The starting design, a 64-residue minibinder, lays its fourth strand alongside a strand of its target, a virion structural protein.

Target: MASAVSNLLIYQGSDFIIDFTVENDNGTDFNLTGYTAACLIKKHYTSSTSQTVTAAVLSPATSGRIQLSLTNSQTAAMKSGRYVYDVVITSSTGLKSRVLEGSVSVLEGVTL

Starting binder: QEFEADLDLADGTVVEEVYIYEEDGEEYADVYLRNRDGDRFWIQHRRVGDNWVAIQIRLRLRSR

Here is the predicted structure of the unmutated complex.
């Protein structure tokens, strides 16, 4: 099971996009055929509200790549501050794995 | 290292290598990490203002 790795930064009012690649134990690309991905950002793990992040398996699914994104409108609507997030993949048979987790800092922009 | 202090890493995560370079007028940092369980990650960051922003991650999913 992969564990949390990096603090992500989001600038309010700017598009947010990050790609990540999932590998098998032997270092080859993890085949994401039939998988879906989900990502939520919350202020705290127990928060009742969340920001859904678009999480898309990129073509070709055999390359093991997932893109996370928020539009500039979505980021503009987030309050600045520090949040937590994770990314979960779900196989075609419903097996869920958390592949990435960590914190997110939402920063106010100086220049717009 | 100072770069490591800018990262909010899970307890037991170790930075193994950092490569900082410039491409097309942008500054990048490629960071190689190992977690408590010995899993290895690679994260590419771009310099944006005073911050390092992760733009690409490569991680290994353990099967079991």
């Amino acid at each position: 099971m992969a564990s949390a790795v990096s603090n992500l930064l989001i600038y309010q009012g700017s598009d947010f996009i990050i790609d990540f690649t999932v590998e098998n134990d032997n270092g080859t690309d993890f085949n994401l055929t039939g998988y879906t991905a989900a990502c939520l950002i919350k202020k705290h793990y127990t928060s009742s509200t969340s920001q859904t992040v678009t999480a898309a398996v990129l073509s070709p699914a055999t390359s093991g790549r997932i893109q996370l994104s928020l539009t500039n409108s979505q980021t503009a609507a987030m309050k600045s501050g520090r949040y937590v997030y994770d990314v979960v993949i779900t196989s075609s048979t419903g097996l869920k794995s958390r592949v990435l987790e960590g914190s997110v800092s939402v920063l106010e922009g100086v220049t717009l | 290292q100072e770069f490591e202090a800018d990262l909010d890493l899970a307890d037991g995560t170790v930075v193994e290598e950092v490569y900082i370079y410039e491409e097309d007028g942008e500054e990048y940092a490629d960071v190689y990490l190992r977690n408590r369980d010995g899993d290895r990650f690679w994260i590419q960051h771009r310099r944006v203002g005073d911050n390092w922003v992760a733009i690409q991650i490569r991680l290994r999913l353990r099967s079991r």

Binder I55, I57, L59 and L61 form backbone hydrogen bonds along target D19 to E23, while neighboring strands and loops meet the target's N-terminal stretch. All structures and changes in binding here are computed, not measured.

## Mutant 1

Problem: Binder loop residue L9 grazes target V5. Does L9M undermine what the starting design does well?

Solution: No, predicted binding keeps pace, and the change is dropped. Methionine finds no steady partner, suggesting that this position contributes little.

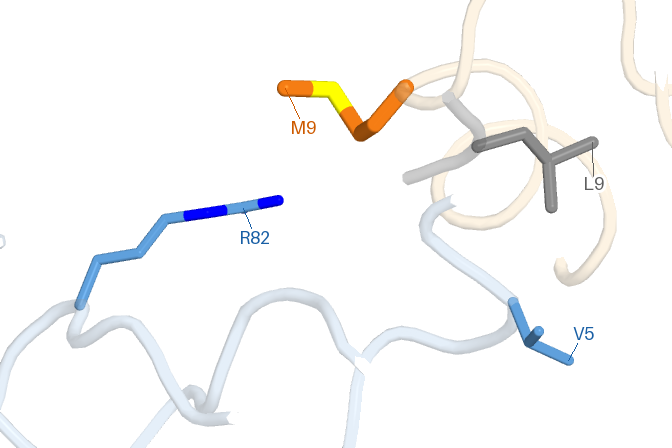
L9M near target V5 and R82, with the old side chain gray, the new one orange and target residues blue. The close-ups each come from a single predicted structure, whose polar contacts are dashed; some don't hold up in repeat predictions, and the text doesn't count them.

## Mutant 2

Problem: Binder H45, on strand 3, has no steady target contact. Does H45Y bring stronger binding?

Solution: Yes, stronger binding is predicted, making this the current lead. Tyrosine also lacks a steady contact, but the backbones of binder D8 and R60 gain hydrogen bonds to target N7 and S3. The benefit may be indirect.

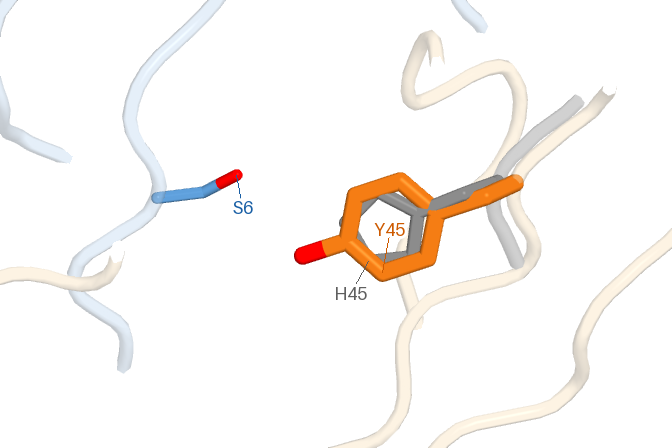
H45Y near target S6.

## Mutant 3

Problem: Binder I43, on strand 3, brushes target S6. Which way does I43V move binding?

Solution: Upward in the prediction, so V43 joins the current lead. Valine, one carbon smaller and equally suited to strands, still only brushes target S6. The contacts do not explain the gain.

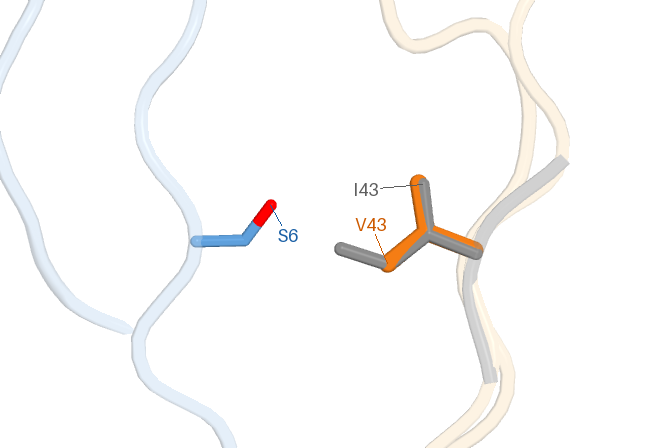
I43V near target S6.

## Mutant 4

Problem: Binder D8 contacts target N7 and forms a salt bridge with R82. Binder A54 grazes target L8 and I18, and binder R58 pairs with target E23 and D29. What do D8Y, A54W and R58L do to binding?

Solution: They severely impair predicted binding and are discarded. The mutant cannot be placed reliably, so its contacts are unknown. Removing two complementary charges or adding bulky rings could be responsible.

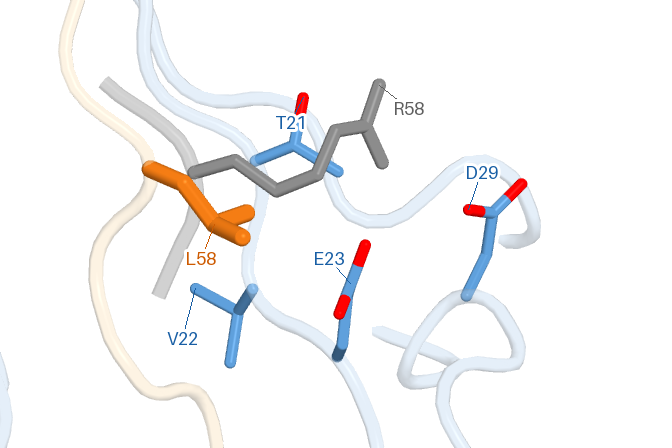
R58L laid onto the earlier design's pose, near target T21, E23 and D29.

## Mutant 5

Problem: Binder A10 rests on target V5, binder R60 pairs with target E23, and binder L61 lies against target F30. Would ordering A10S, R60N and L61R together hurt binding?

Solution: Yes, modelled binding suffers, and the current lead stays. Binder S10 loses target V5, and binder N60 gives up the salt bridge. Binder R61 keeps target F30 and hydrogen-bonds to S97, apparently too little compensation. No single change can be blamed.

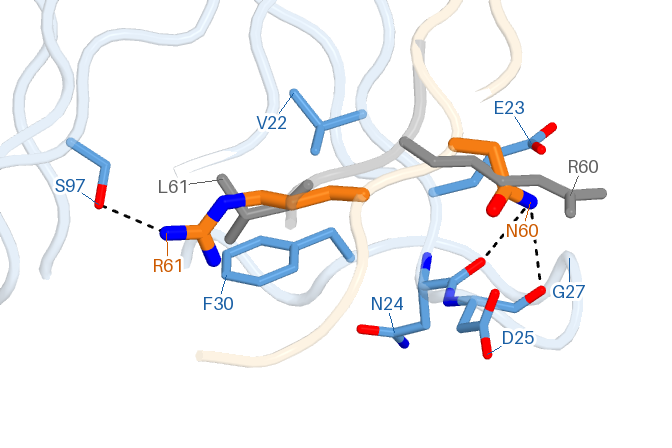
L61R and R60N near target E23, D25, F30 and S97.

## Mutant 6

Problem: Binder S63, near the C-terminus, has no lasting target contact. True or false: S63A weakens binding.

Solution: False; predicted binding barely shifts, and serine stays. Alanine only skims target D25, so the hydroxyl seems dispensable.

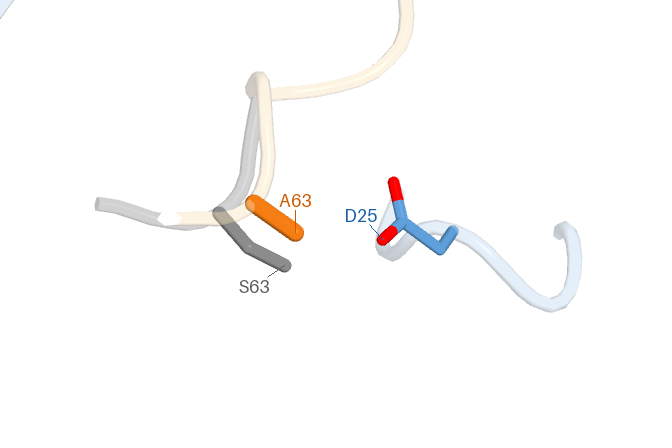
S63A near target D25.

## Mutant 7

Problem: Binder loop residue R62 lightly touches target M1 and S3. Does R62A undermine the current lead?

Solution: No, it keeps pace in the model and is not adopted. Alanine still grazes target S3, and arginine had no salt bridge to lose.

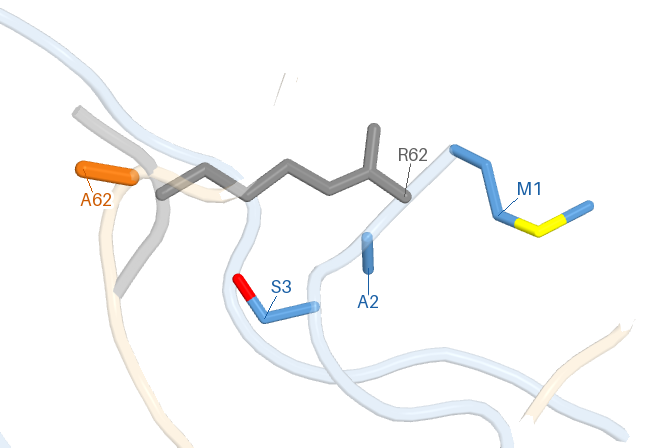
R62A near target M1, A2 and S3.

## Mutant 8

Problem: Binder E4, in the helix, makes no steady target contact. Binder N35 hydrogen-bonds to the target S3 backbone, and binder F41 covers target A4 and V5. Do E4P, N35L and F41Y strengthen binding?

Solution: No, predicted binding weakens sharply, and all are dropped. Binder Y41 adds a hydrogen bond to the target V5 backbone, but leucine's side chain cannot replace asparagine's bond. Proline may also disturb the helix; these effects cannot be separated.

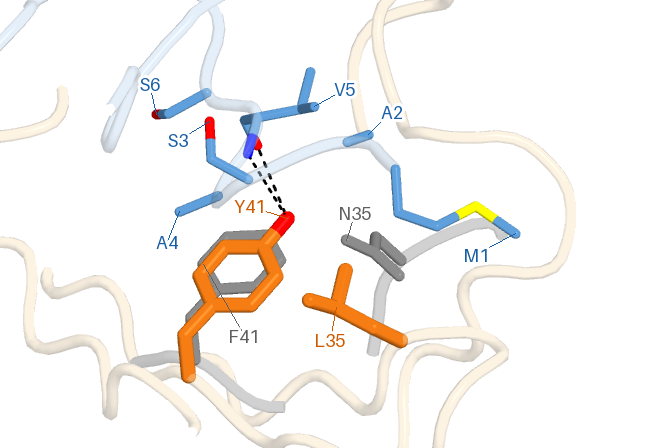
F41Y and N35L near target S3, A4 and V5.

## Mutant 9

Problem: Binder F41, on strand 3, sits against target A4 and V5. In which direction does F41L move binding?

Solution: Neither, by prediction, so F41 remains. Leucine keeps target A4, while binder N35 shifts from target S3 to V5. A smaller hydrophobic side chain appears sufficient.

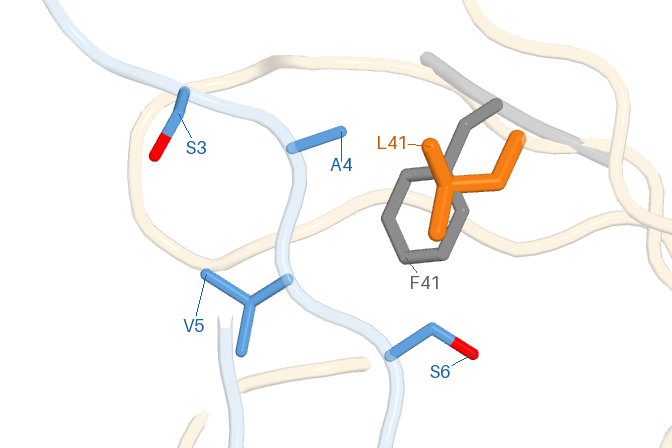
F41L near target A4 and V5.

## Mutant 10

Problem: Binder D8 engages target N7 and R82, and binder L9 grazes target N7. Binder L59 nestles among target A4, F20, V22, V99 and L100. Explain the effect of D8Q, L9T and L59S.

Solution: Predicted binding is greatly impaired, and the mutant is rejected. Binder Q8 loses the salt bridge, and binder T9 has no steady contact. Binder S59 preserves the strand pairing and hydrogen-bonds to the target V99 backbone, but packs only against F20. Lost hydrophobic coverage and charge pairing may both contribute.

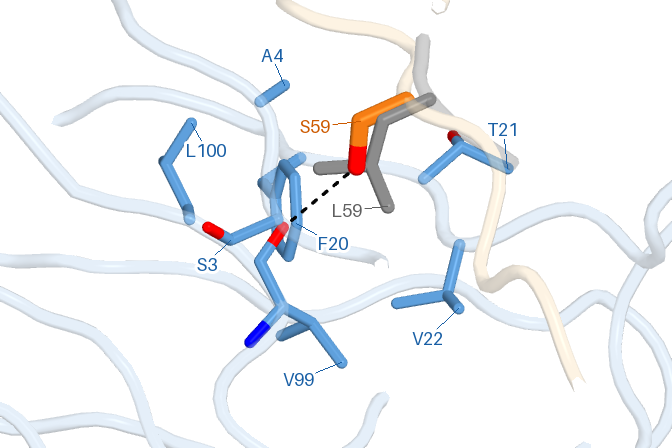
L59S near target A4, F20, V22, V99 and L100.

## Mutant 11

Problem: In one binder loop, V48 touches target Y11 and bonds to it through the backbone, D50 has no steady partner, and V53 contacts target L9 and Y11. Before V48S, D50N and V53P go on an order sheet, do they hurt binding?

Solution: No, they are predicted to help, and all enter the current lead. Binder S48 adds a hydrogen bond to target Y11, P53 retains target L9, and N50 remains unengaged. Binder I55 loses its backbone bond to target D19. The new bond or a proline-stiffened loop might help, but neither is tested alone.

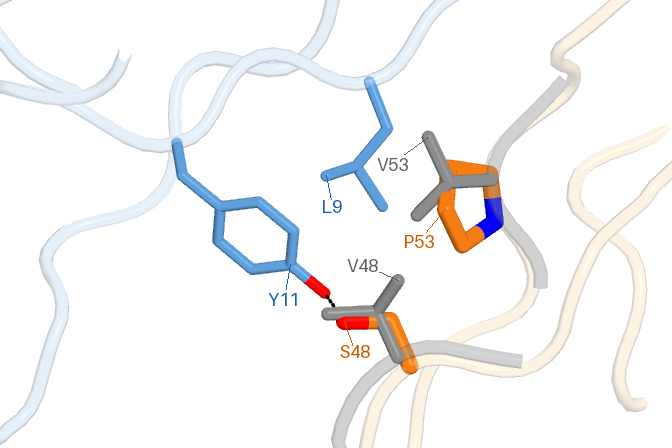
V48S and V53P near target L9 and Y11.

## Mutant 12

Problem: Binder L59, on strand 4, contacts target S3, A4, F20, V22 and V99. True or false: L59Y weakens binding.

Solution: True, according to the model, so L59 stays. Tyrosine hydrogen-bonds to the backbone of target A2 and S3 but loses V22, while binder N35 loses target M1 and A2. The larger, polar ring probably fits this hydrophobic patch less well.

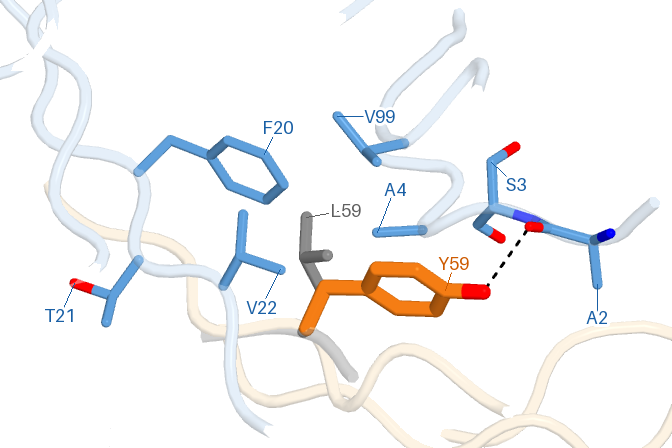
L59Y near target A2, S3, F20, V22 and V99.

## Mutant 13

Problem: Binder R60, ending strand 4, forms a salt bridge with target E23 and hydrogen bonds with S3 and D25. Does R60L undermine the current lead?

Solution: No, computed binding holds level, and R60 is kept. Leucine trades those bonds for packing against target E23, and binder D39 picks up target A2 and S3. The salt bridge may be worth little, perhaps because water competes for the charges.

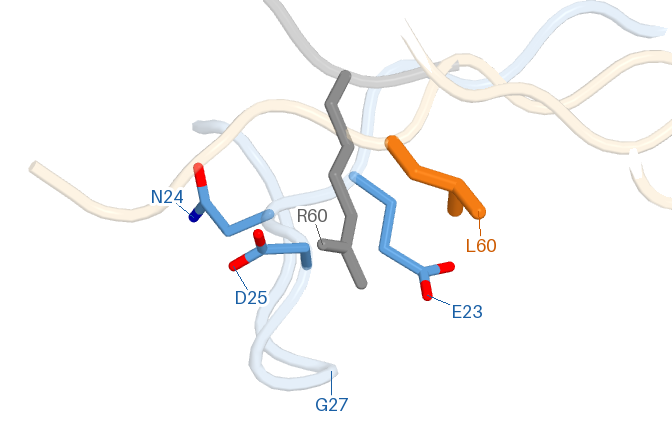
R60L near target E23 and D25.

## Mutant 14

Problem: Binder Y45, on strand 3, just reaches target S6. Does Y45F produce stronger binding?

Solution: No, predicted binding falls steeply, so tyrosine stays. Phenylalanine has no steady contact, binder D8 loses a hydrogen bond to target N7, and binder N35 loses target M1 and A2. Only a hydroxyl has been removed. It may help position neighboring residues, though direct contacts do not explain its importance.

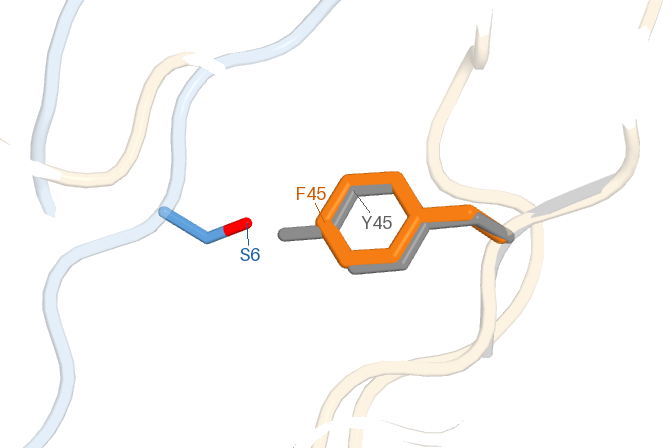
Y45F near target S6.

## Mutant 15

Problem: Binder R60 engages target S3, E23 and D25. Which way does R60K shift binding?

Solution: No shift is predicted, and the current lead stands. Lysine keeps target S3 and D25 but loses the E23 salt bridge, again suggesting that this bridge is optional.

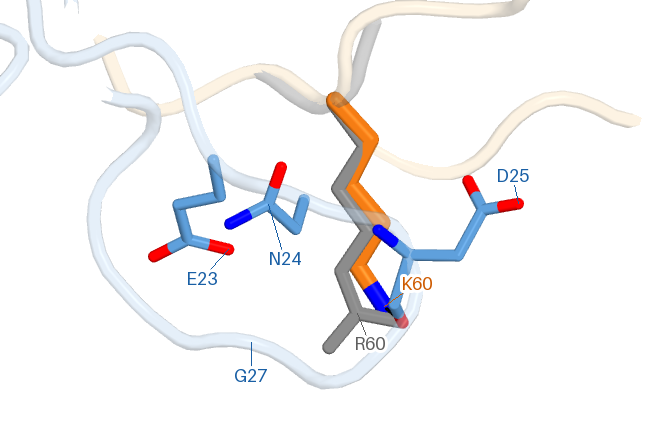
R60K near target E23 and D25.

## Mutant 16

Problem: Binder E2, in the helix, lacks a steady contact, binder L9 grazes target N7, and binder S48 packs against and hydrogen-bonds to target Y11. What do E2Y, L9A and S48E do to binding?

Solution: They impair modelled binding and are left behind. Binder Y2 stays unengaged, A9 reaches target V5, and E48 keeps a hydrogen bond to target Y11 but loses the packing and backbone bond. Binder D8 also loosens from target N7. Either loosened loop could account for the decline.

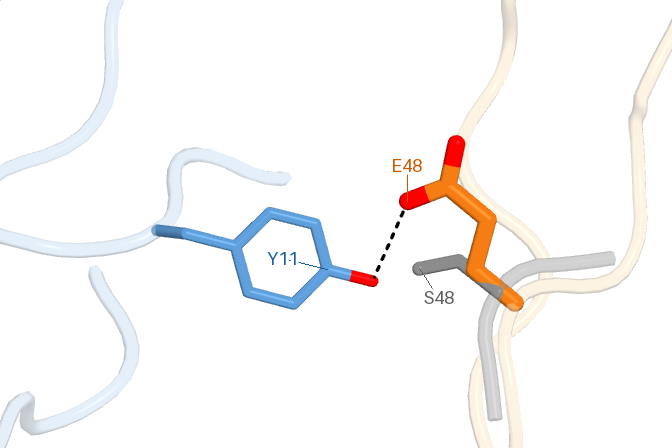
S48E near target Y11.

## Mutant 17

Problem: Binder F41 lies over target A4 and V5. Would ordering F41W cost any binding?

Solution: Yes, binding is expected to suffer, so F41 is retained. Tryptophan adds a hydrogen bond to the target V5 backbone, but binder N35 loses target M1 and its bond to S3. Since leucine is tolerated, excess bulk is a plausible cause.

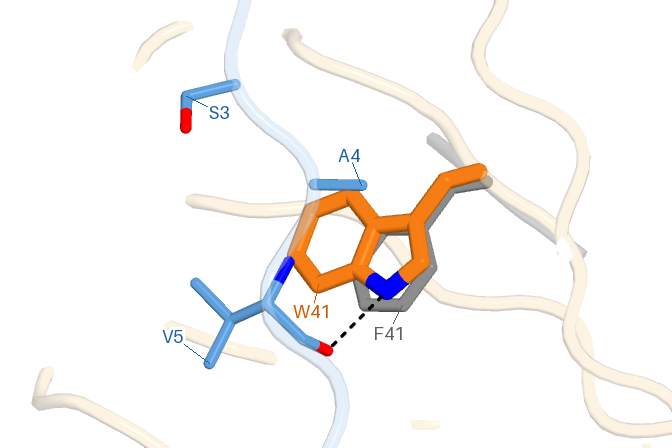
F41W near target S3, A4 and V5.

## What the predictions favor

The best design is mutant 11, carrying I43V, H45Y, V48S, D50N and V53P. It has a confidently modelled interface and is predicted to bind far better than the start.

Final binder: QEFEADLDLADGTVVEEVYIYEEDGEEYADVYLRNRDGDRFWVQYRRSGNNWPAIQIRLRLRSR

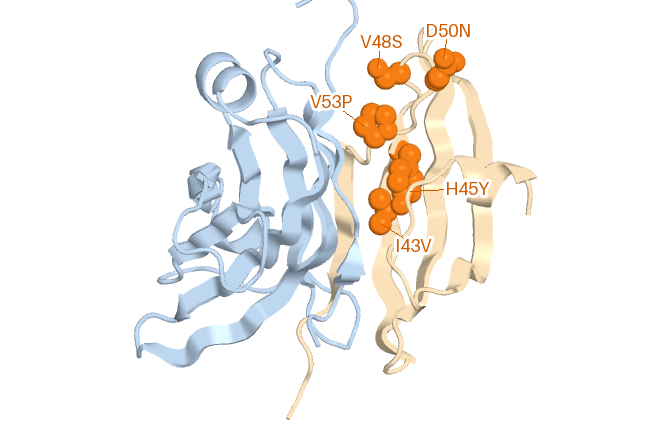
The final complex, with the target pale blue, the binder pale orange and changed side chains as orange spheres.

The predictions favor backbone pairing of binder 57, 59 and 61 with target D19 to E23. Binder I57 and L59 supply aliphatic cover for the patch around target F20, while binder L61 meets target F30. Against the target's N-terminal stretch, they favor valine at binder 43, tyrosine at 45, and phenylalanine or leucine at 41.

Evidence from combined changes is less certain, but supports binder D8 and R58 facing target R82 and E23, binder N35 bonding to the target backbone, and the binder's S48, N50, P53 loop beside target L9 and Y11. Binder 9, 60, 62 and 63 tolerate the single changes tried.

The models disfavor removing the hydroxyl at binder 45 and enlarging 41 to tryptophan or 59 to tyrosine. At those last two sites, extra hydrogen bonds do not appear to repay a poorer fit.